Interviewer: What surface does this nanobody cover on its target, 30S ribosomal protein S20 from Mycoplasmoides?

The target sequence is: MANIKSNAKSAERARAARTVHKAEKSYLRNRIKEAKATGNSDKVNLAFKALDSKASKGLIKKSTANRLKSRLAKHVNKMNSPQNNNQ

The starting nanobody is: QVQLVESGGGLVQPGGSLRLSCAASGFTFSKAWMNWYRQVPGQGLEWVTSITDGGSAAYADSVKGRFTVSRDNPKSTVSLQMNSLKPEDTGVYYCMANNGGNKGSRHWGQGTQVTVSS

A model of the two together, with the target as the first chain:
């Protein structure tokens, strides 16, 4: 069959793409986890930037990116603050 | 001393637009996480939108596509452009600064009334 070598190459590219996709999703989850754990504004910025980047690349939908950013923002805003909860 | 002063509220017809502004002082604005909340009659305080110091924003589902938050770091202001307003958007809108991580503090403005009524 003239396409056996081409089929093996396509299968190899598919496996490599899945591996890169999993790594990008793991990177995203780790950025969100770190931001949630610390509430540090730099970590939140990194997580928001990662969410926007992955949505732009099509790894996640823009609606999913907004939902994840929304949950993170609400979480961080609720984290312990010793002052000014009197609103 | 941290101060946040909201302005731009008013009475508007359904489908109309308003632009809220929040003037900030007494902290490093360019590093602060800025937020809009609203108090809707009969409901608790509702998160509306947040904008990071890098300018990335998130929106509540109820306002996404209609509201746009922006910030002007040189002027220490955050703005909320509200389009296609609905009666459900009626409430007192508060600007809130979160100026630190786990040990930061949240600072609230006094609020500005938005009324959407025919």
């Amino acid at each position: 069959m003239a396409n056996i070598k081409s089929n093996a190459k396509s299968a190899e590219r598919a496996r490599a793409a899945r591996t890169v996709h999993k790594a990008e999703k793991s990177y995203l989850r780790n950025r969100i986890k770190e931001a949630k754990a610390t509430g540090n504004s730099d970590k939140v910025n990194l997580a928001f930037k990662a969410l926007d980047s992955k949505a732009s690349k099509g790894l996640i939908k823009k609606s999913t990116a907004n939902r994840l950013k929304s949950r993170l923002a609400k979480h961080v805003n609720k984290m312990n603050s010793p002052q000014n909860n009197n609103q | 001393q941290v101060q946040l002063v909201e302005s731009g509220g008013g009475l508007v017809q359904p489908g109309g637009s308003l632009r809220l502004s929040c003037a900030a002082s007494g902290f490093t604005f360019s590093k602060a996480w800025m937020n809009w909340y609203r108090q809707v009659p009969g409901q608790g305080l509702e998160w509306v939108t947040s904008i990071t110091d890098g300018g990335s924003a998130a929106y509540a589902d109820s306002v996404k596509g209609r509201f746009t938050v922006s910030r002007d770091n040189p002027k220490s202001t955050v703005s909320l452009q509200m389009n296609s307003l609905k009666p459900e958007d009626t409430g007192v809108y508060y600007c809130m600064a979160n100026n630190g991580g786990n040990k930061g503090s949240r600072h609230w403005g006094q609020g500005t009334q938005v009324t959407v009524s025919s």

Designer: A mostly helical face, numbered sequentially like the nanobody. Target V44, F48, A73 and V76 form a hydrophobic patch bordered by polar N45, D52, K69 and N77. All structures and binding effects here are computed estimates that only experiments could confirm.

Interviewer: The first step mutates the nanobody from W to Q at position 33, N to L at 102 and H to S at 107. What happens?

Designer: Computed binding goes down sharply, and the complex cannot be modelled reliably. Binder W33 covers the hydrophobic patch, which may suit polar glutamine poorly, though the other mutations could contribute.

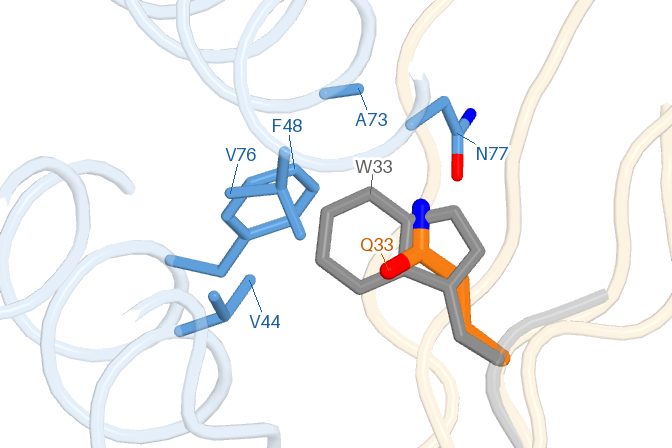
W to Q at 33, overlaid on the earlier pose near target V44, F48 and V76, with old side chains gray, new ones orange and target residues blue. In every panel, a dashed line is a polar contact in that particular model; the description keeps to bonds found in a majority of the models.

Interviewer: What about N to S at 98 and S to D at 105?

Designer: Computed binding goes far down, leaving no trustworthy placement. Binder N98 hydrogen-bonds to target N77, and serine may be too short for that. Position 105 has no stable contact to lose.

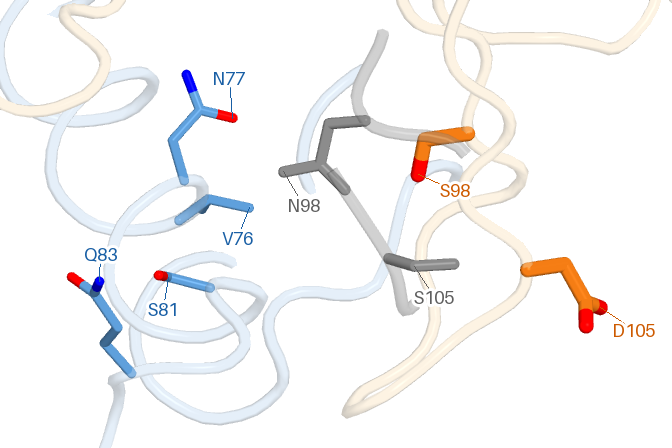
N to S at 98 and S to D at 105, near target N77 and S81.

Interviewer: And D to S at 53 with R to K at 106?

Designer: Computed binding goes up, making this the best design so far. Binder D53 sits near target D42, so neutral serine plausibly relieves repulsion between negative charges. Lysine keeps the hydrogen bond to target N77's backbone and also rests against that residue. Either mutation could be responsible.

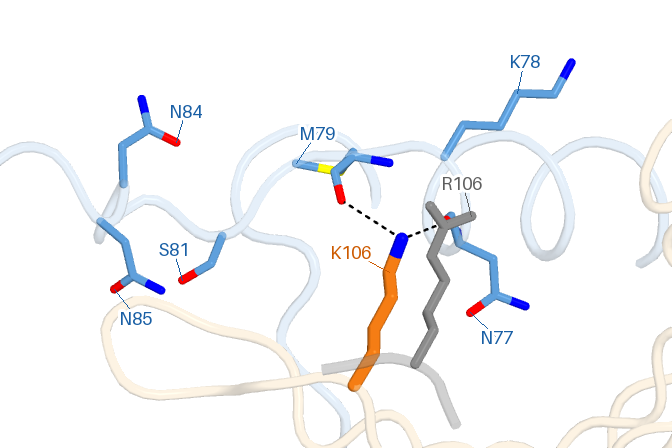
R to K at 106, near target N77 and M79.

Interviewer: Building on that, S to T at 50 and T to I at 52?

Designer: Computed binding holds level, so neither stays. Binder T50 meets target A73. Isoleucine still lies against target N45 and F48 but cannot hydrogen-bond to N45; binder S53 does so instead, perhaps compensating.

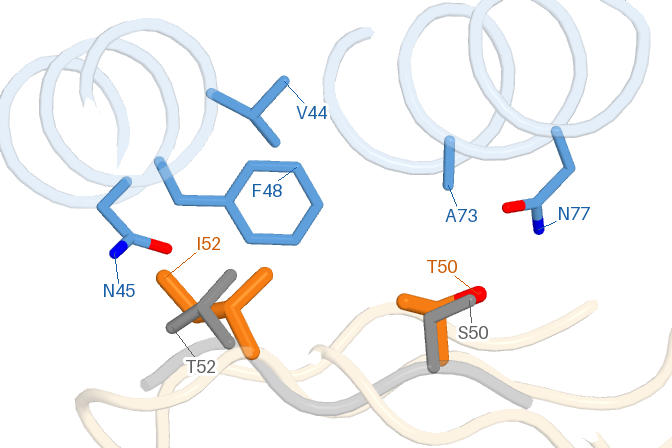
S to T at 50 and T to I at 52, near target N45, F48 and A73.

Interviewer: Next, T to K at 52, S to Y at 53 and G to L at 54?

Designer: Down goes computed binding, by a wide margin, with the pose uncertain. Binder T52 and the G54 backbone hydrogen-bond to target N45, and larger residues may crowd this turn.

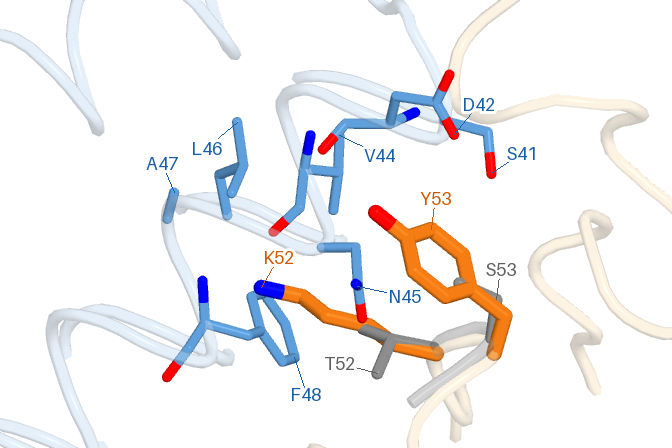
T to K at 52 and S to Y at 53, overlaid on the earlier pose near target N45.

Interviewer: How about A to N at 58 and M to F at 96?

Designer: Computed binding goes down heavily, without a dependable pose. Binder A58 nestles against target F48 and K69, and M96 against N77. Either spot may lack room for its replacement.

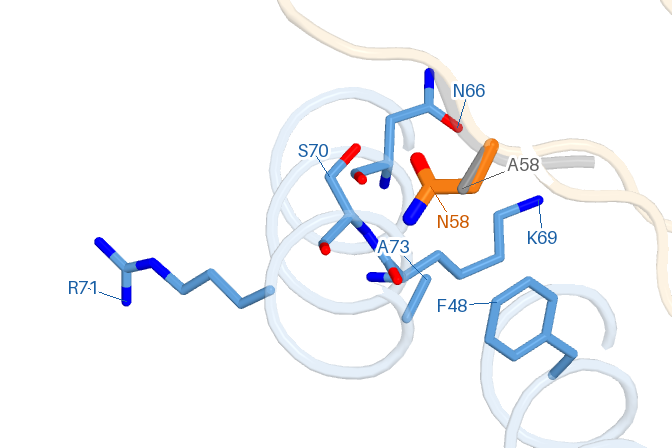
A to N at 58, overlaid on the earlier pose near target F48 and K69.

Interviewer: Then A to Y at 32, W to L at 33 and K to P at 103?

Designer: This sends computed binding up, and all three join the best design so far. Leucine only grazes the hydrophobic patch, while tyrosine and proline make faint contact. However, binder Y37 gains a hydrogen bond to target N77, N99 pairs backbones with target S41, and T52 reaches target V44. The gain may come from the loops settling differently.

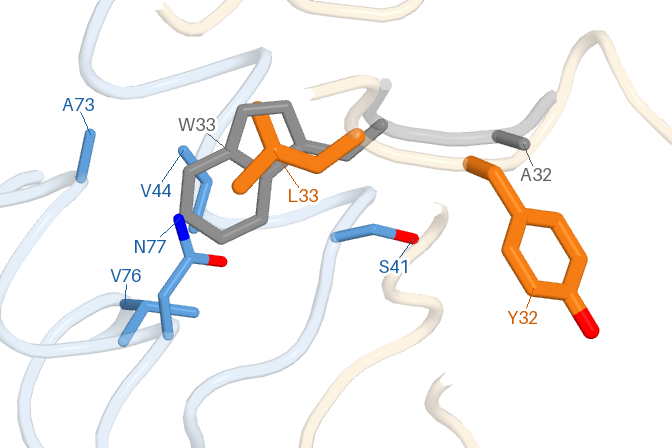
A to Y at 32 and W to L at 33, near target S41, V44 and V76.

Interviewer: From there, A to L at 58 and N to D at 102?

Designer: Computed binding goes down steeply. Binder position 58 trades target F48 for S70, and 102 loses its backbone hydrogen bond to target N80. Binder W47 also leaves target S70 and A73, suggesting that leucine's bulk shifts the fit.

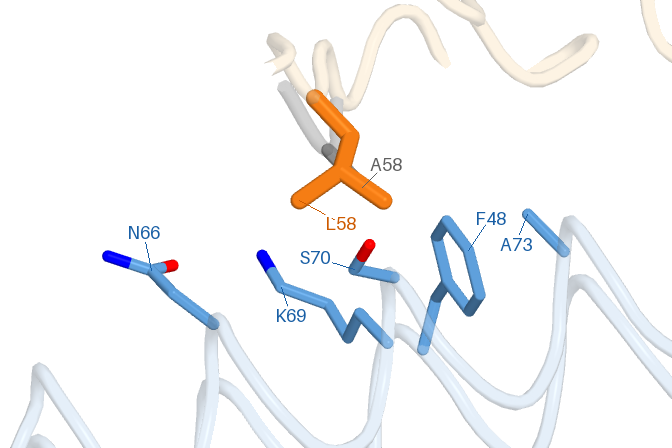
A to L at 58, near target F48, K69 and S70.

Interviewer: What of S to I at 56 and N to D at 98?

Designer: They take computed binding a long way down. Isoleucine keeps contact with target F48 but lacks the hydroxyl that bonds to target D52 and K69. Binder position 98 loses its hydrogen bond to target N77. Both losses probably matter.

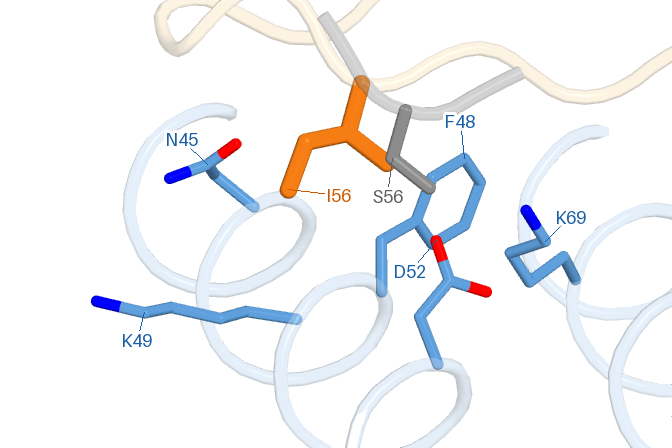
S to I at 56, near target F48, D52 and K69.

Interviewer: Suppose N to L at 35, G to S at 100 and N to Q at 102?

Designer: Computed binding goes down markedly. Leucine cannot reproduce binder N35's hydrogen bond to target N77, and binder M96, N98 and K106 lose links there too. Q102 lets go of target N80, while S100 adds little. The disruption around N77 seems a likely cause.

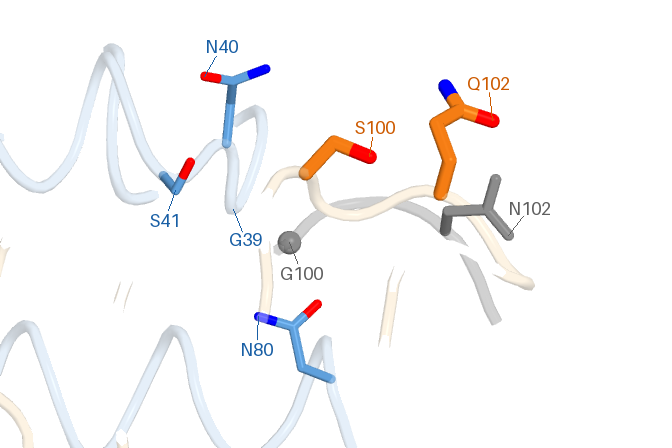
G to S at 100 and N to Q at 102, near target S41 and N80.

Interviewer: And S to R at 50, T to H at 52 and G to E at 54?

Designer: Computed binding goes far down, and no reliable arrangement emerges. Arginine may be too long beside target A73, while the other mutations could disturb the hydrogen bonds to target N45.

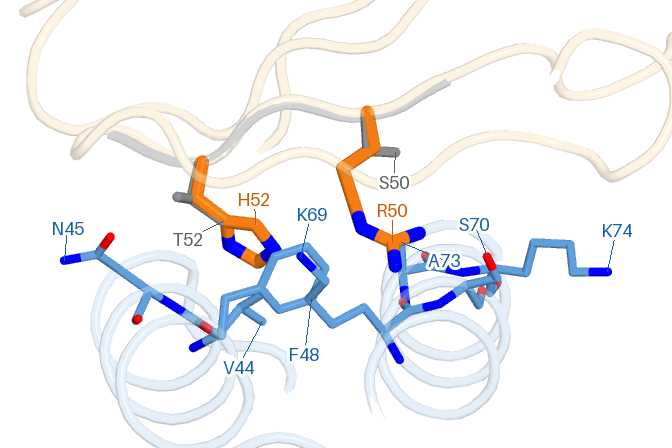
S to R at 50 and T to H at 52, overlaid on the earlier pose near target N45 and A73.

Interviewer: What follows N to G at 35 and A to L at 57?

Designer: A large move down in computed binding. Glycine gives up the hydrogen bond to target N77. Binder L57 keeps its backbone bond to target K69, but neighbouring S56 loses its bonds to target D52 and K69, so either site could explain it.

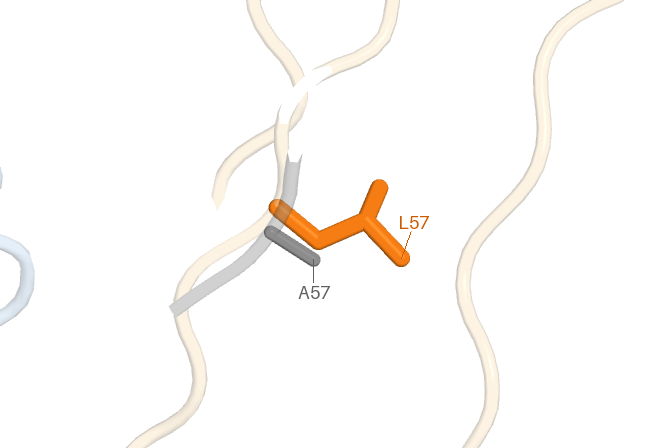
A to L at 57, with no target residue close enough to draw.

Interviewer: Now N to S at 35, N to D at 98 and G to A at 101?

Designer: Computed binding goes down substantially, although binder S35 still bonds to target N77. D98 switches from N77 to target N80, and A101 loses glycine's faint contacts. Unlike asparagine, aspartate's side chain cannot donate a hydrogen bond, which may matter here.

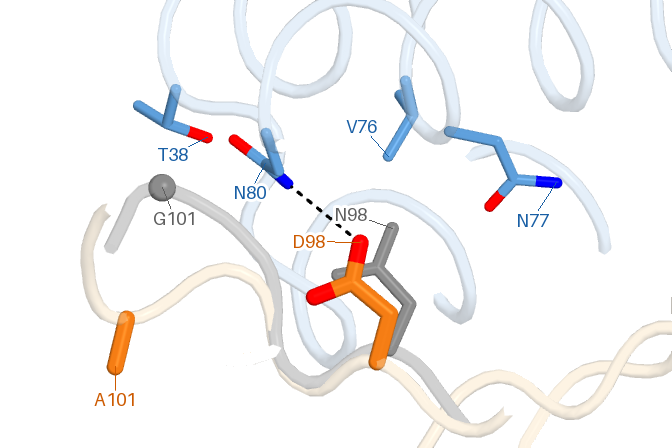
N to D at 98 and G to A at 101, near target N77 and N80.

Interviewer: How do G to H at 54, A to D at 58 and K to T at 106 fare?

Designer: Computed binding goes down severely, with the placement in doubt. The original residues contact target N45, F48 and N77, respectively. A negative charge against F48's ring is one plausible problem.

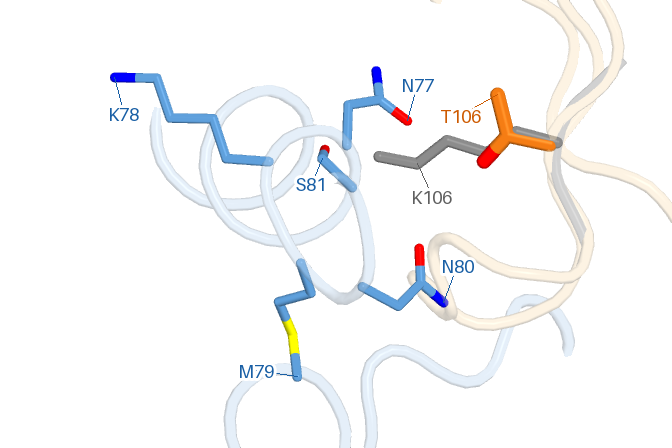
K to T at 106, overlaid on the earlier pose near target N77 and M79.

Interviewer: And S to Q at 53, G to S at 100 and K to V at 106?

Designer: Computed binding hardly moves, so these are not kept. Valine loses lysine's bonds to the target backbone at N77 and M79. Binder Q53 now hydrogen-bonds to target S41 and D42, and S100's backbone to target N80, possibly offsetting that.

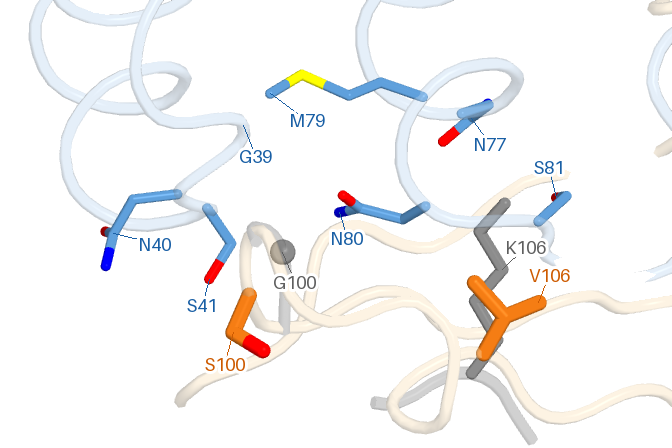
G to S at 100 and K to V at 106, near target N77 and N80.

Interviewer: What about L to M at 33, S to T at 50 and G to N at 101?

Designer: There is no real change in computed binding, and the best design so far stands. Binder M33 fits against target V44 and V76, T50 against A73, and N101 against M79. Binder N99 loses hydrogen bonds to target S41, perhaps cancelling those gains.

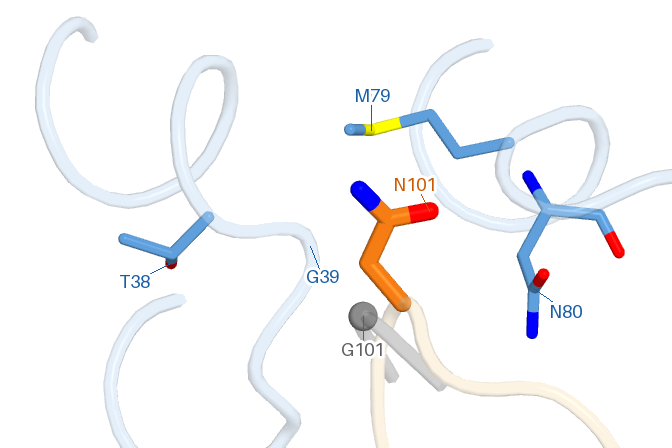
G to N at 101, near target M79 and N80.

Interviewer: Then L to I at 33, G to Q at 54 and P to N at 103?

Designer: Computed binding goes down strongly. Isoleucine meets target S41 and V44, and N103 drifts out of contact, while binder positions 52 and 54 lose their hydrogen bonds to target N45. Glycine's flexibility may be what this turn needs.

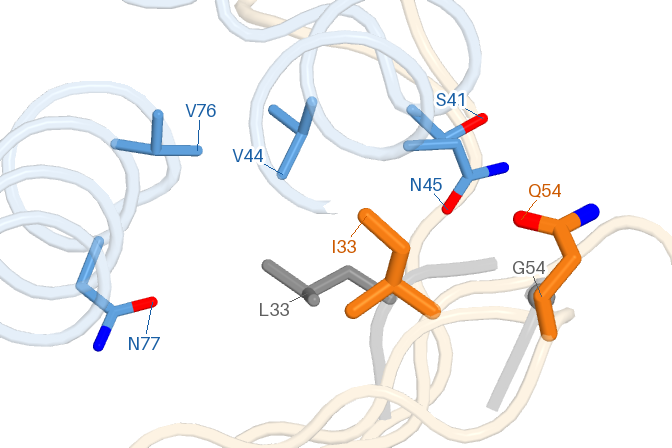
L to I at 33 and G to Q at 54, near target V44 and N45.

Interviewer: And Y to A at 32 with S to R at 56?

Designer: Computed binding stays about even, so neither is adopted. Alanine, like tyrosine, merely brushes target S41. Arginine keeps contact with target F48 and forms a salt bridge with D52, apparently a fair substitute for serine's hydrogen bonds.

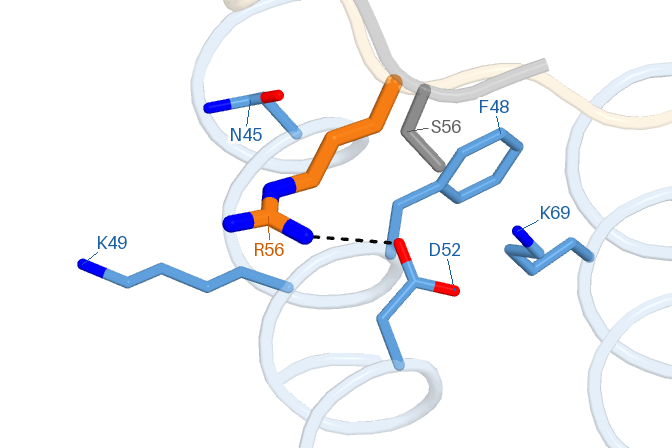
S to R at 56, near target F48 and D52.

Interviewer: Which design comes out best?

Designer: The one carrying Y32, L33, S53, P103 and K106. Its computed binding is far above the start, and its interface is confidently predicted.

Its sequence is: QVQLVESGGGLVQPGGSLRLSCAASGFTFSKYLMNWYRQVPGQGLEWVTSITSGGSAAYADSVKGRFTVSRDNPKSTVSLQMNSLKPEDTGVYYCMANNGGNPGSKHWGQGTQVTVSS

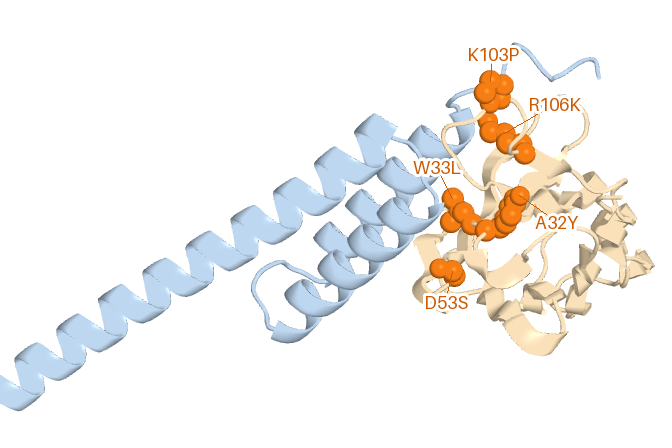
The final complex, target pale blue and binder pale orange, with mutated side chains as orange spheres.

Interviewer: So what does this target want from a binder?

Designer: The predictions favor hydrogen-bonding partners around target N77, notably binder N35, Y37 and N98, and binder N99 against target S41. They favor a compact turn at target N45, with binder T52, neutral 53 and G54. Binder 56 suits serine or arginine facing target D52, 58 a small alanine against target F48, and 33 leucine or methionine, with W47 along the helix beside target A73. Since the mutations come in groups, these preferences are inferences, but the predictions argue against negative charge near target D42, bulk at binder 54 or 58, and replacing binder N35 or N98.